Researcher: The target is a PE domain-containing protein from Mycobacteriaceae: MPINSEFSMQPSDVMEAAGQLDALADRIDKVMAVEAPNLTVVAAGRDEVSQRVASTLNDVHTGFADSAGKGSNEAREIAATLRAHTQNVLDSENDFAV

The starting design is a 92-residue minibinder: SVEEELKKYEEEIKKAKEEKEKKGSSGILDRAIDALEAMARYVKSSLRYLEEYKEEVKDDPEEIERYIEAFKKVGLLIVKEQIEELIKLLEQ

The two are predicted to dock like this:
């Protein structure tokens, strides 16, 4: 079985993937920010049921926003890891070529 | 219909995992796939909870229904965005 090249993925391809993950994180954050007013509930009345419905729905929004924020942060961390890996490869090539 | 769309997206996620395993790609994409799966499951379970809540609370059903429709829109959009980007990454 032939041995593939030492670099199965080119540095430019890795940097493109990092950029795509950052763009995804930005789109997730933007969707959540733009749609937040539609997922925020102000109780329509002073009665207990109106207050409980608003609290219940806002709790769902809070959990969803937390989950989406973790997702966008994970995408950004993966992008940062890809960039750091690419830089380490480039630094090693420069040291070797000295 | 929303549940059907989520099942379709879950099937696309499963196919993406199989394709990645065949290509032997890096564990970095595994993390992205796992995050997408978690988000899709969160959206699905949250919608099921909200539909049950609507049926259990007989007061103010219009506001709960409006919220469900807004949540569907946002949840499906985020899941869709993640799937489309994952497919682009796998096609590289």
């Amino acid at each position: 079985m032939p041995i593939n090249s030492e670099f199965s993925m080119q540095p430019s391809d890795v940097m493109e993937a990092a950029g795509q993950l950052d763009a995804l994180a930005d789109r997730i954050d933007k969707v959540m920010a733009v749609e937040a007013p539609n997922l925020t509930v102000v109780a329509a009345g002073r009665d207990e049921v109106s207050q409980r419905v608003a609290s219940t729905l806002n709790d769902v929004h809070t959990g969803f926003a937390d989950s989406a924020g973790k997702g966008s942060n994970e995408a950004r961390e993966i992008a940062a890891t890809l960039r750091a890996h690419t830089q380490n490869v480039l630094d090693s090539e420069n040291d070797f070529a000295v | 219909s929303v549940e059907e769309e989520l099942k379709k997206y879950e099937e696309e996620i499963k196919k993406a995992k199989e394709e990645k395993e065949k290509k032997g790609s890096s564990g970095i994409l595994d993390r992205a796939i796992d995050a997408l799966e978690a988000m899709a499951r969160y959206v699905k379970s949250s919608l099921r909870y909200l539909e049950e809540y609507k049926e259990e609370v007989k007061d103010d059903p219009e506001e709960i229904e409006r919220y469900i429709e807004a949540f569907k829109k946002v949840g499906l959009l985020i899941v869709k965005e993640q799937i489309e980007e994952l497919i682009k990454l796998l096609e590289q």

Where do they meet?

Modeller: Mainly along binder helices 2 and 3, which cover a helical target face. Its hydrophobic middle includes L39, V60 and F64, with charged R27, E35 and E74 around it. All structures and effects on binding here come from computation, not experiment. Each design edits the parent sequence, the best binder so far.

Researcher: Does R66→K with E81→N help or hurt? Both sit in helix 3, where R66 has no steady contact and E81 forms a salt bridge with target R27.

Modeller: It hurts predicted binding. K66 stays unengaged, and N81 merely rests against target R27. Losing the charge pair is the likely cost.

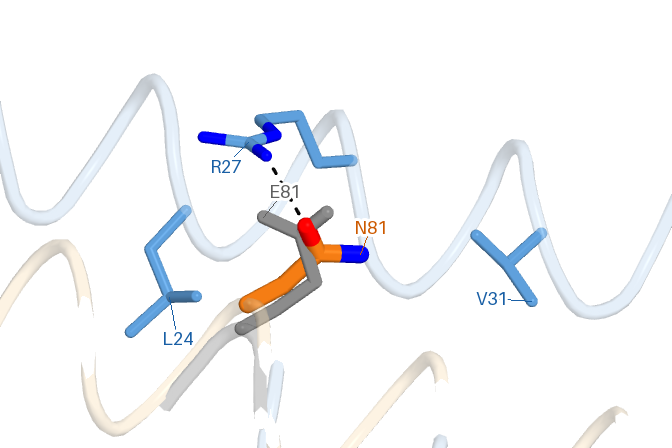
E81→N near target L24, R27 and V31, with the old side chain gray, the new one orange and target residues blue. Throughout, dashed lines are the polar contacts of just the one model drawn; a bond that most other predictions lack is treated as absent in the text.

Researcher: Could I78→S with Q82→V cost some grip? In helix 3, I78 touches target V31, M32 and F64, and Q82 touches target L24 and I28.

Modeller: Yes, the modelled grip loosens. V82 keeps both partners, but S78 only grazes target V31 and F64, and binder M39 loses target S67. Small, polar serine probably suits this greasy patch poorly.

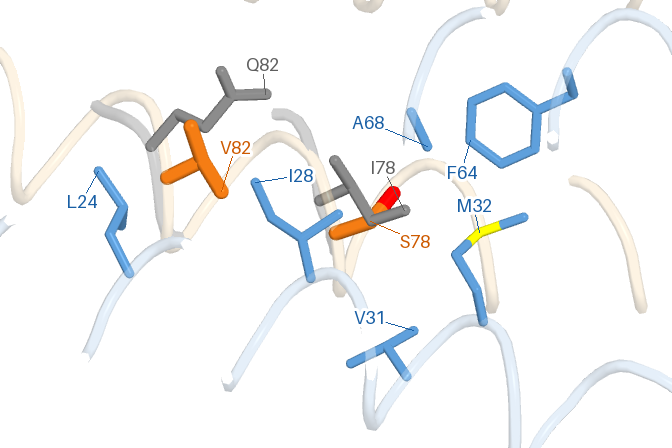
I78→S and Q82→V near target L24, I28, V31, M32 and F64.

Researcher: True or false: L50→F, Y67→L, E85→K and L89→E favor binding. L50 meets target V60; Y67, target L39, V41 and L57; E85, target L24 and R27; and L89, target A17, Q20 and L21.

Modeller: False; predicted binding is far worse, with no reliable placement of the binder. Lysine could repel target R27, but no single edit can be blamed.

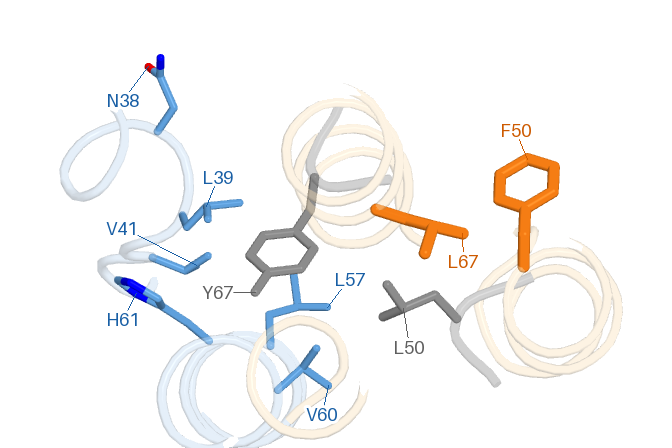
Y67→L and L50→F laid onto the parent's pose, near target L39, L57 and V60.

Researcher: Does Y67→E with I78→A help or hurt? Besides packing, Y67 hydrogen-bonds to the backbone of target L57 and H61. Binder I78 covers target V31, M32 and F64.

Modeller: It hurts badly in the prediction, and the pose becomes uncertain. Adding charge among hydrophobic residues while shrinking another contact is plausibly too disruptive.

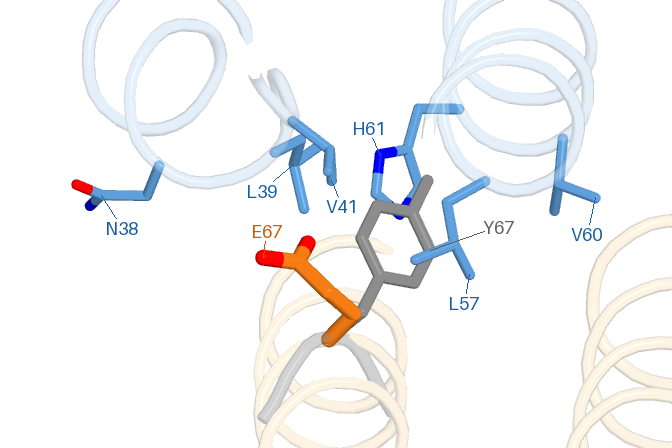
Y67→E near target L39, V41, L57 and H61.

Researcher: Could Y42→I, Y67→S, A70→K and F71→P weaken the hold? Y42 lies against target G63, F64 and S67, and Y67 in its L57 pocket. A70 brushes target N38 and L39, while F71 touches target L39, V60 and F64.

Modeller: Yes, the predicted hold is far weaker, with no dependable pose. Three aromatic rings disappear, and proline may also distort helix 3.

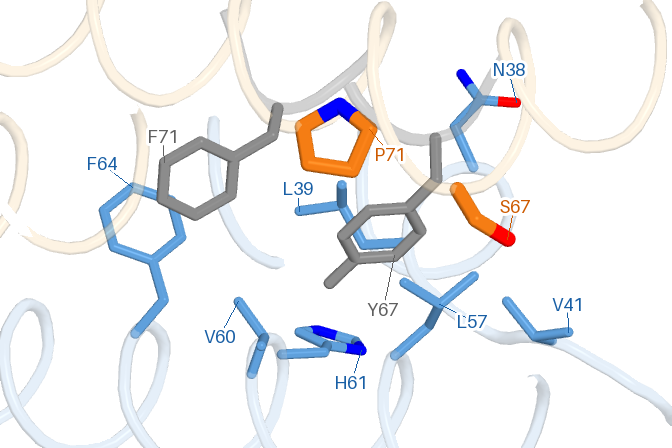
Y67→S and F71→P laid onto the parent's pose, near target L39, L57, V60 and F64.

Researcher: True or false: A70→E with F71→H, changing just those two neighbors of target L39, favors binding.

Modeller: False; the pair is predicted to disfavor it strongly. No convincing complex emerges, perhaps because both replacements bring polarity to the hydrophobic middle.

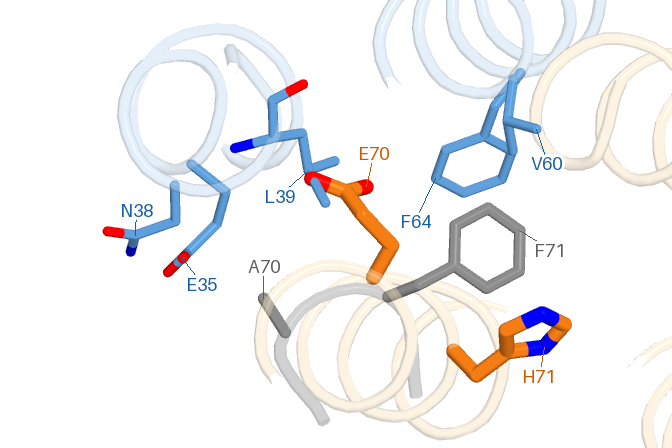
F71→H and A70→E laid onto the parent's pose, near target N38, L39, V60 and F64.

Researcher: Do R31→N, Y49→W, V57→F and V74→L help or hurt? R31 forms a salt bridge with target E74, Y49 touches target T56 and V60, V57 grazes target V53, and V74 meets target E35, L39 and F64.

Modeller: They greatly hurt computed binding and leave the placement unresolved. The lost charge or crowding from three larger side chains could be responsible.

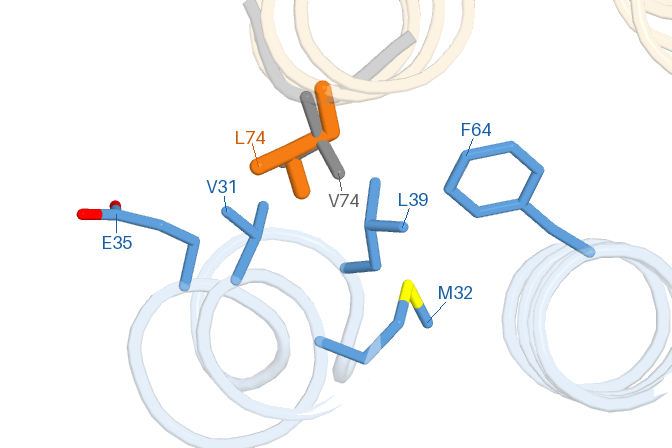
V74→L near target E35, L39 and F64.

Researcher: Could Y49→D with Y53→H cost some grip? Both helix 2 tyrosines lean on target T56, and Y53 hydrogen-bonds to it.

Modeller: Yes, the expected grip loosens sharply. No pose is trustworthy, but shorter, more polar side chains may cover this surface poorly.

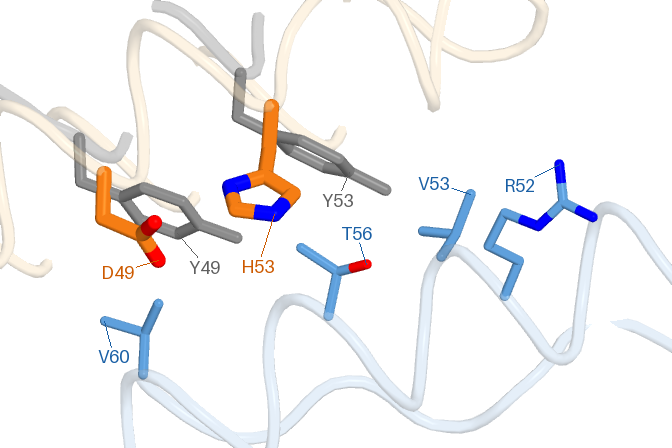
Y49→D and Y53→H near target R52, V53, T56 and V60.

Researcher: True or false: R31→Q, F71→G, E81→G and E85→R favor binding. R31 pairs with target E74, both glutamates pair with target R27, and F71 sits against target F64.

Modeller: False; modelled binding falls steeply, without a settled pose. The edits remove three salt bridges and a central ring, and the glycines may destabilize helix 3.

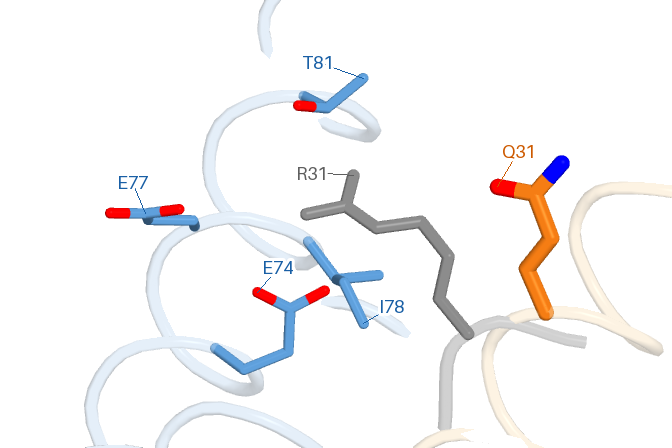
R31→Q laid onto the parent's pose, near target E74 and I78.

Researcher: Do Y49→L, Y53→R, V74→I and L89→F help or hurt? The tyrosines cover target T56, V74 meets target E35, L39 and F64, and L89 meets target A17, Q20 and L21.

Modeller: They hurt predicted binding severely. The geometry is too uncertain for contacts to explain why.

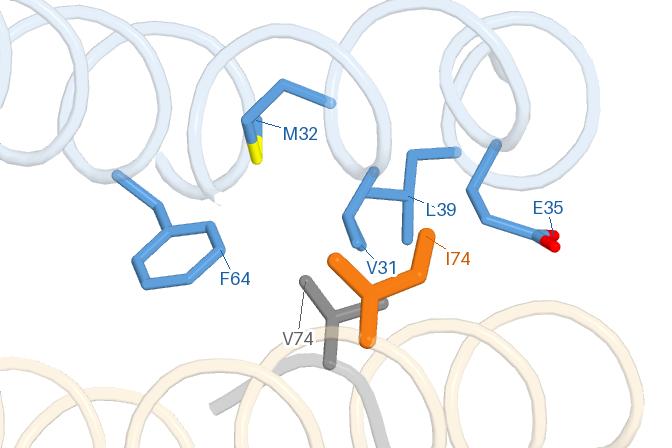
V74→I near target E35, L39 and F64.

Researcher: Could the loop edits I28→G and D59→F weaken the hold? Binder I28 touches target I78 and L82, while binder D59 has no steady partner.

Modeller: Yes, the modelled hold is much weaker. F59 reaches target V53, but G28 only skims target E74 and I78. The pose shifts, moving binder Y49 and L50 off target V60. The isoleucine may anchor that end.

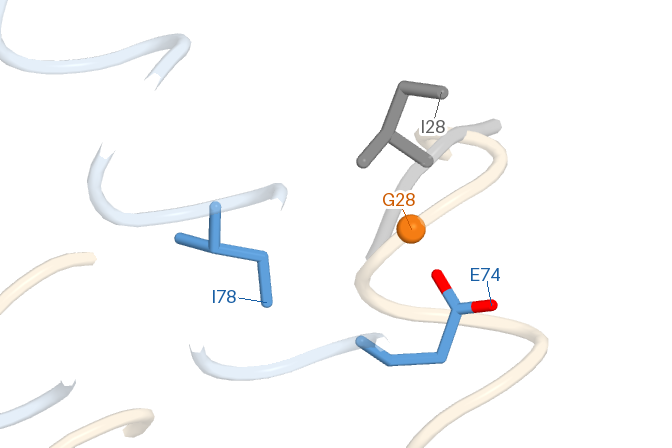
I28→G near target E74 and I78, with the old binder laid onto the new pose.

Researcher: True or false: Y67→F with L76→K favors binding. Y67 has its pocket contacts and hydrogen bonds to target L57 and H61; L76, also in helix 3, has no steady contact.

Modeller: True, predicted binding improves, and this becomes the parent sequence. F67 gives up those hydrogen bonds but nestles among target L39, V41, L57, V60 and H61. Binder E63 gains target V41, while Y53 loses its hydrogen bond and E85 its salt bridge. The pocket may prefer a purely nonpolar ring, though K76 could contribute without touching the target.

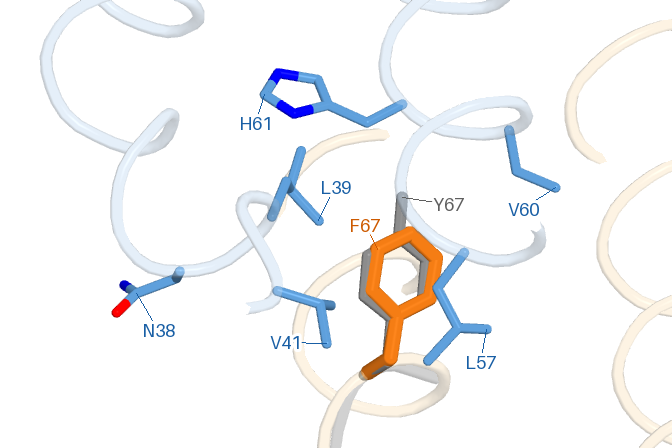
Y67→F near target L39, V41, L57, V60 and H61.

Researcher: Does F67→K with F71→L help or hurt? F67 fills that pocket, and F71 touches target L39, V60 and F64.

Modeller: It hurts computed binding heavily, leaving no credible pose. Burying a lysine while removing both rings is a likely cause.

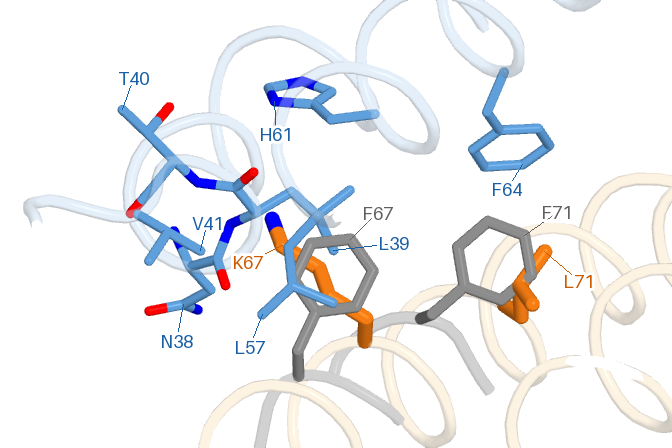
F67→K and F71→L laid onto the parent's pose, near target L39, V41, L57 and F64.

Researcher: Could I33→L and K44→I in helix 2, with G75→A and I83→F in helix 3, cost some grip? G75 grazes target F64, and the others have no steady contact.

Modeller: No, the predicted grip tightens greatly, and all four enter the parent sequence. Only A75 touches the target, at F64. Binder L29, M39 and I64 gain target I78, F64 and L57 respectively, while Y49 loses target V60 and A70 loses target N38. Alanine may fill a gap and steady the helix, and the others may improve the binder's own packing, but their shares cannot be separated.

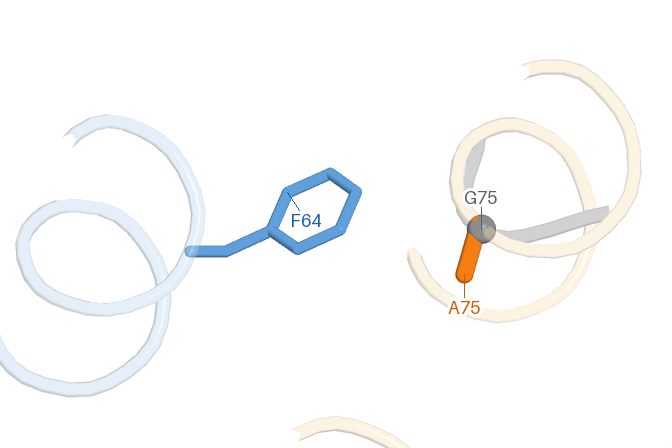
G75→A beside target F64.

Researcher: True or false: M39→N with I78→V favors binding. M39, in helix 2, touches target F64, S67 and A68; binder I78 touches target V31, M32 and F64.

Modeller: False; expected binding is about the same, so the parent stays. N39 hydrogen-bonds to target S67, V78 keeps only target F64, and binder I28 loses target L82. The new bond may offset lost packing.

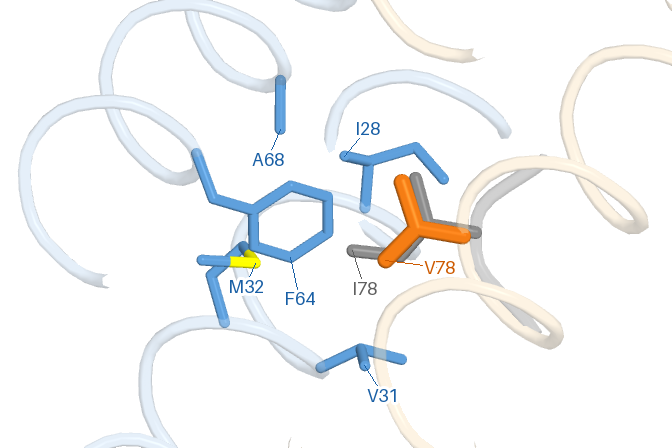
I78→V near target V31, M32 and F64.

Researcher: Does L29→V with F67→L help or hurt? L29, in helix 2, touches target I78, and F67 occupies the pocket around target L57.

Modeller: It hurts greatly in the prediction, with no reliable placement. Both replacements are hydrophobic, suggesting that size and shape matter at one or both positions.

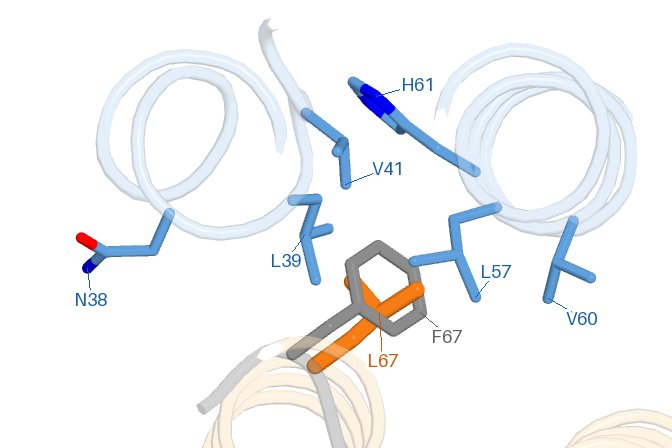
F67→L near target L39, V41, L57, V60 and H61.

Researcher: Could Y53→R with R66→K weaken the hold? Y53 now rests on target V53 and T56, and R66 hydrogen-bonds to the backbone of target N38.

Modeller: No, the modelled hold is roughly unchanged, and the parent stays. R53 sits near the like charge of target R52, K66 disengages, and binder I28, L29 and F67 each lose a contact. A new hydrogen bond from binder K88 to target Q20 may compensate.

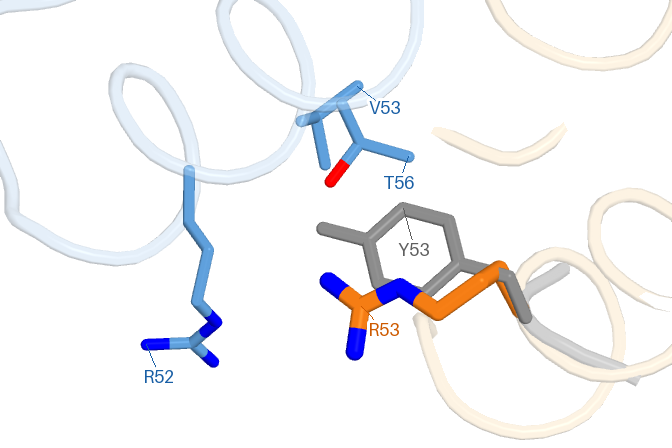
Y53→R near target R52, V53 and T56.

Researcher: Which design is best overall?

Modeller: The one carrying I33→L, K44→I, Y67→F, G75→A, L76→K and I83→F, with a confidently modelled interface and far better predicted binding than the start: SVEEELKKYEEEIKKAKEEKEKKGSSGILDRALDALEAMARYVISSLRYLEEYKEEVKDDPEEIERFIEAFKKVAKLIVKEQFEELIKLLEQ

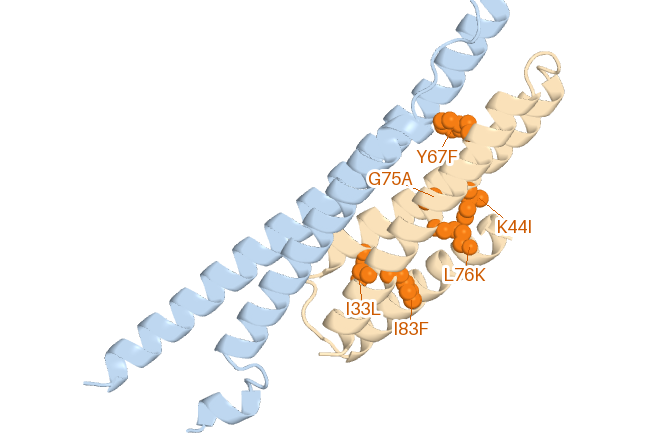
The final complex, with the target pale blue, the binder pale orange and changed side chains as orange spheres.

Researcher: What does this target want from a binder?

Modeller: The predictions favor a closely fitted hydrophobic middle: phenylalanine at binder 67 in the pocket around target L57, another at 71, and binder V74, A75 and a branched nonpolar residue at 78 around target F64. Toward the ends, they favor keeping binder I28 and L29 against target I78, a positive residue at 31 for target E74, and a negative one at 81 for target R27. Binder positions 39, 53 and 66 appear more tolerant.

They disfavor designs that remove the central rings, put polar groups into hydrophobic patches or strip the charge at 81. Since the edits all come in groups, these position-by-position preferences remain inferences.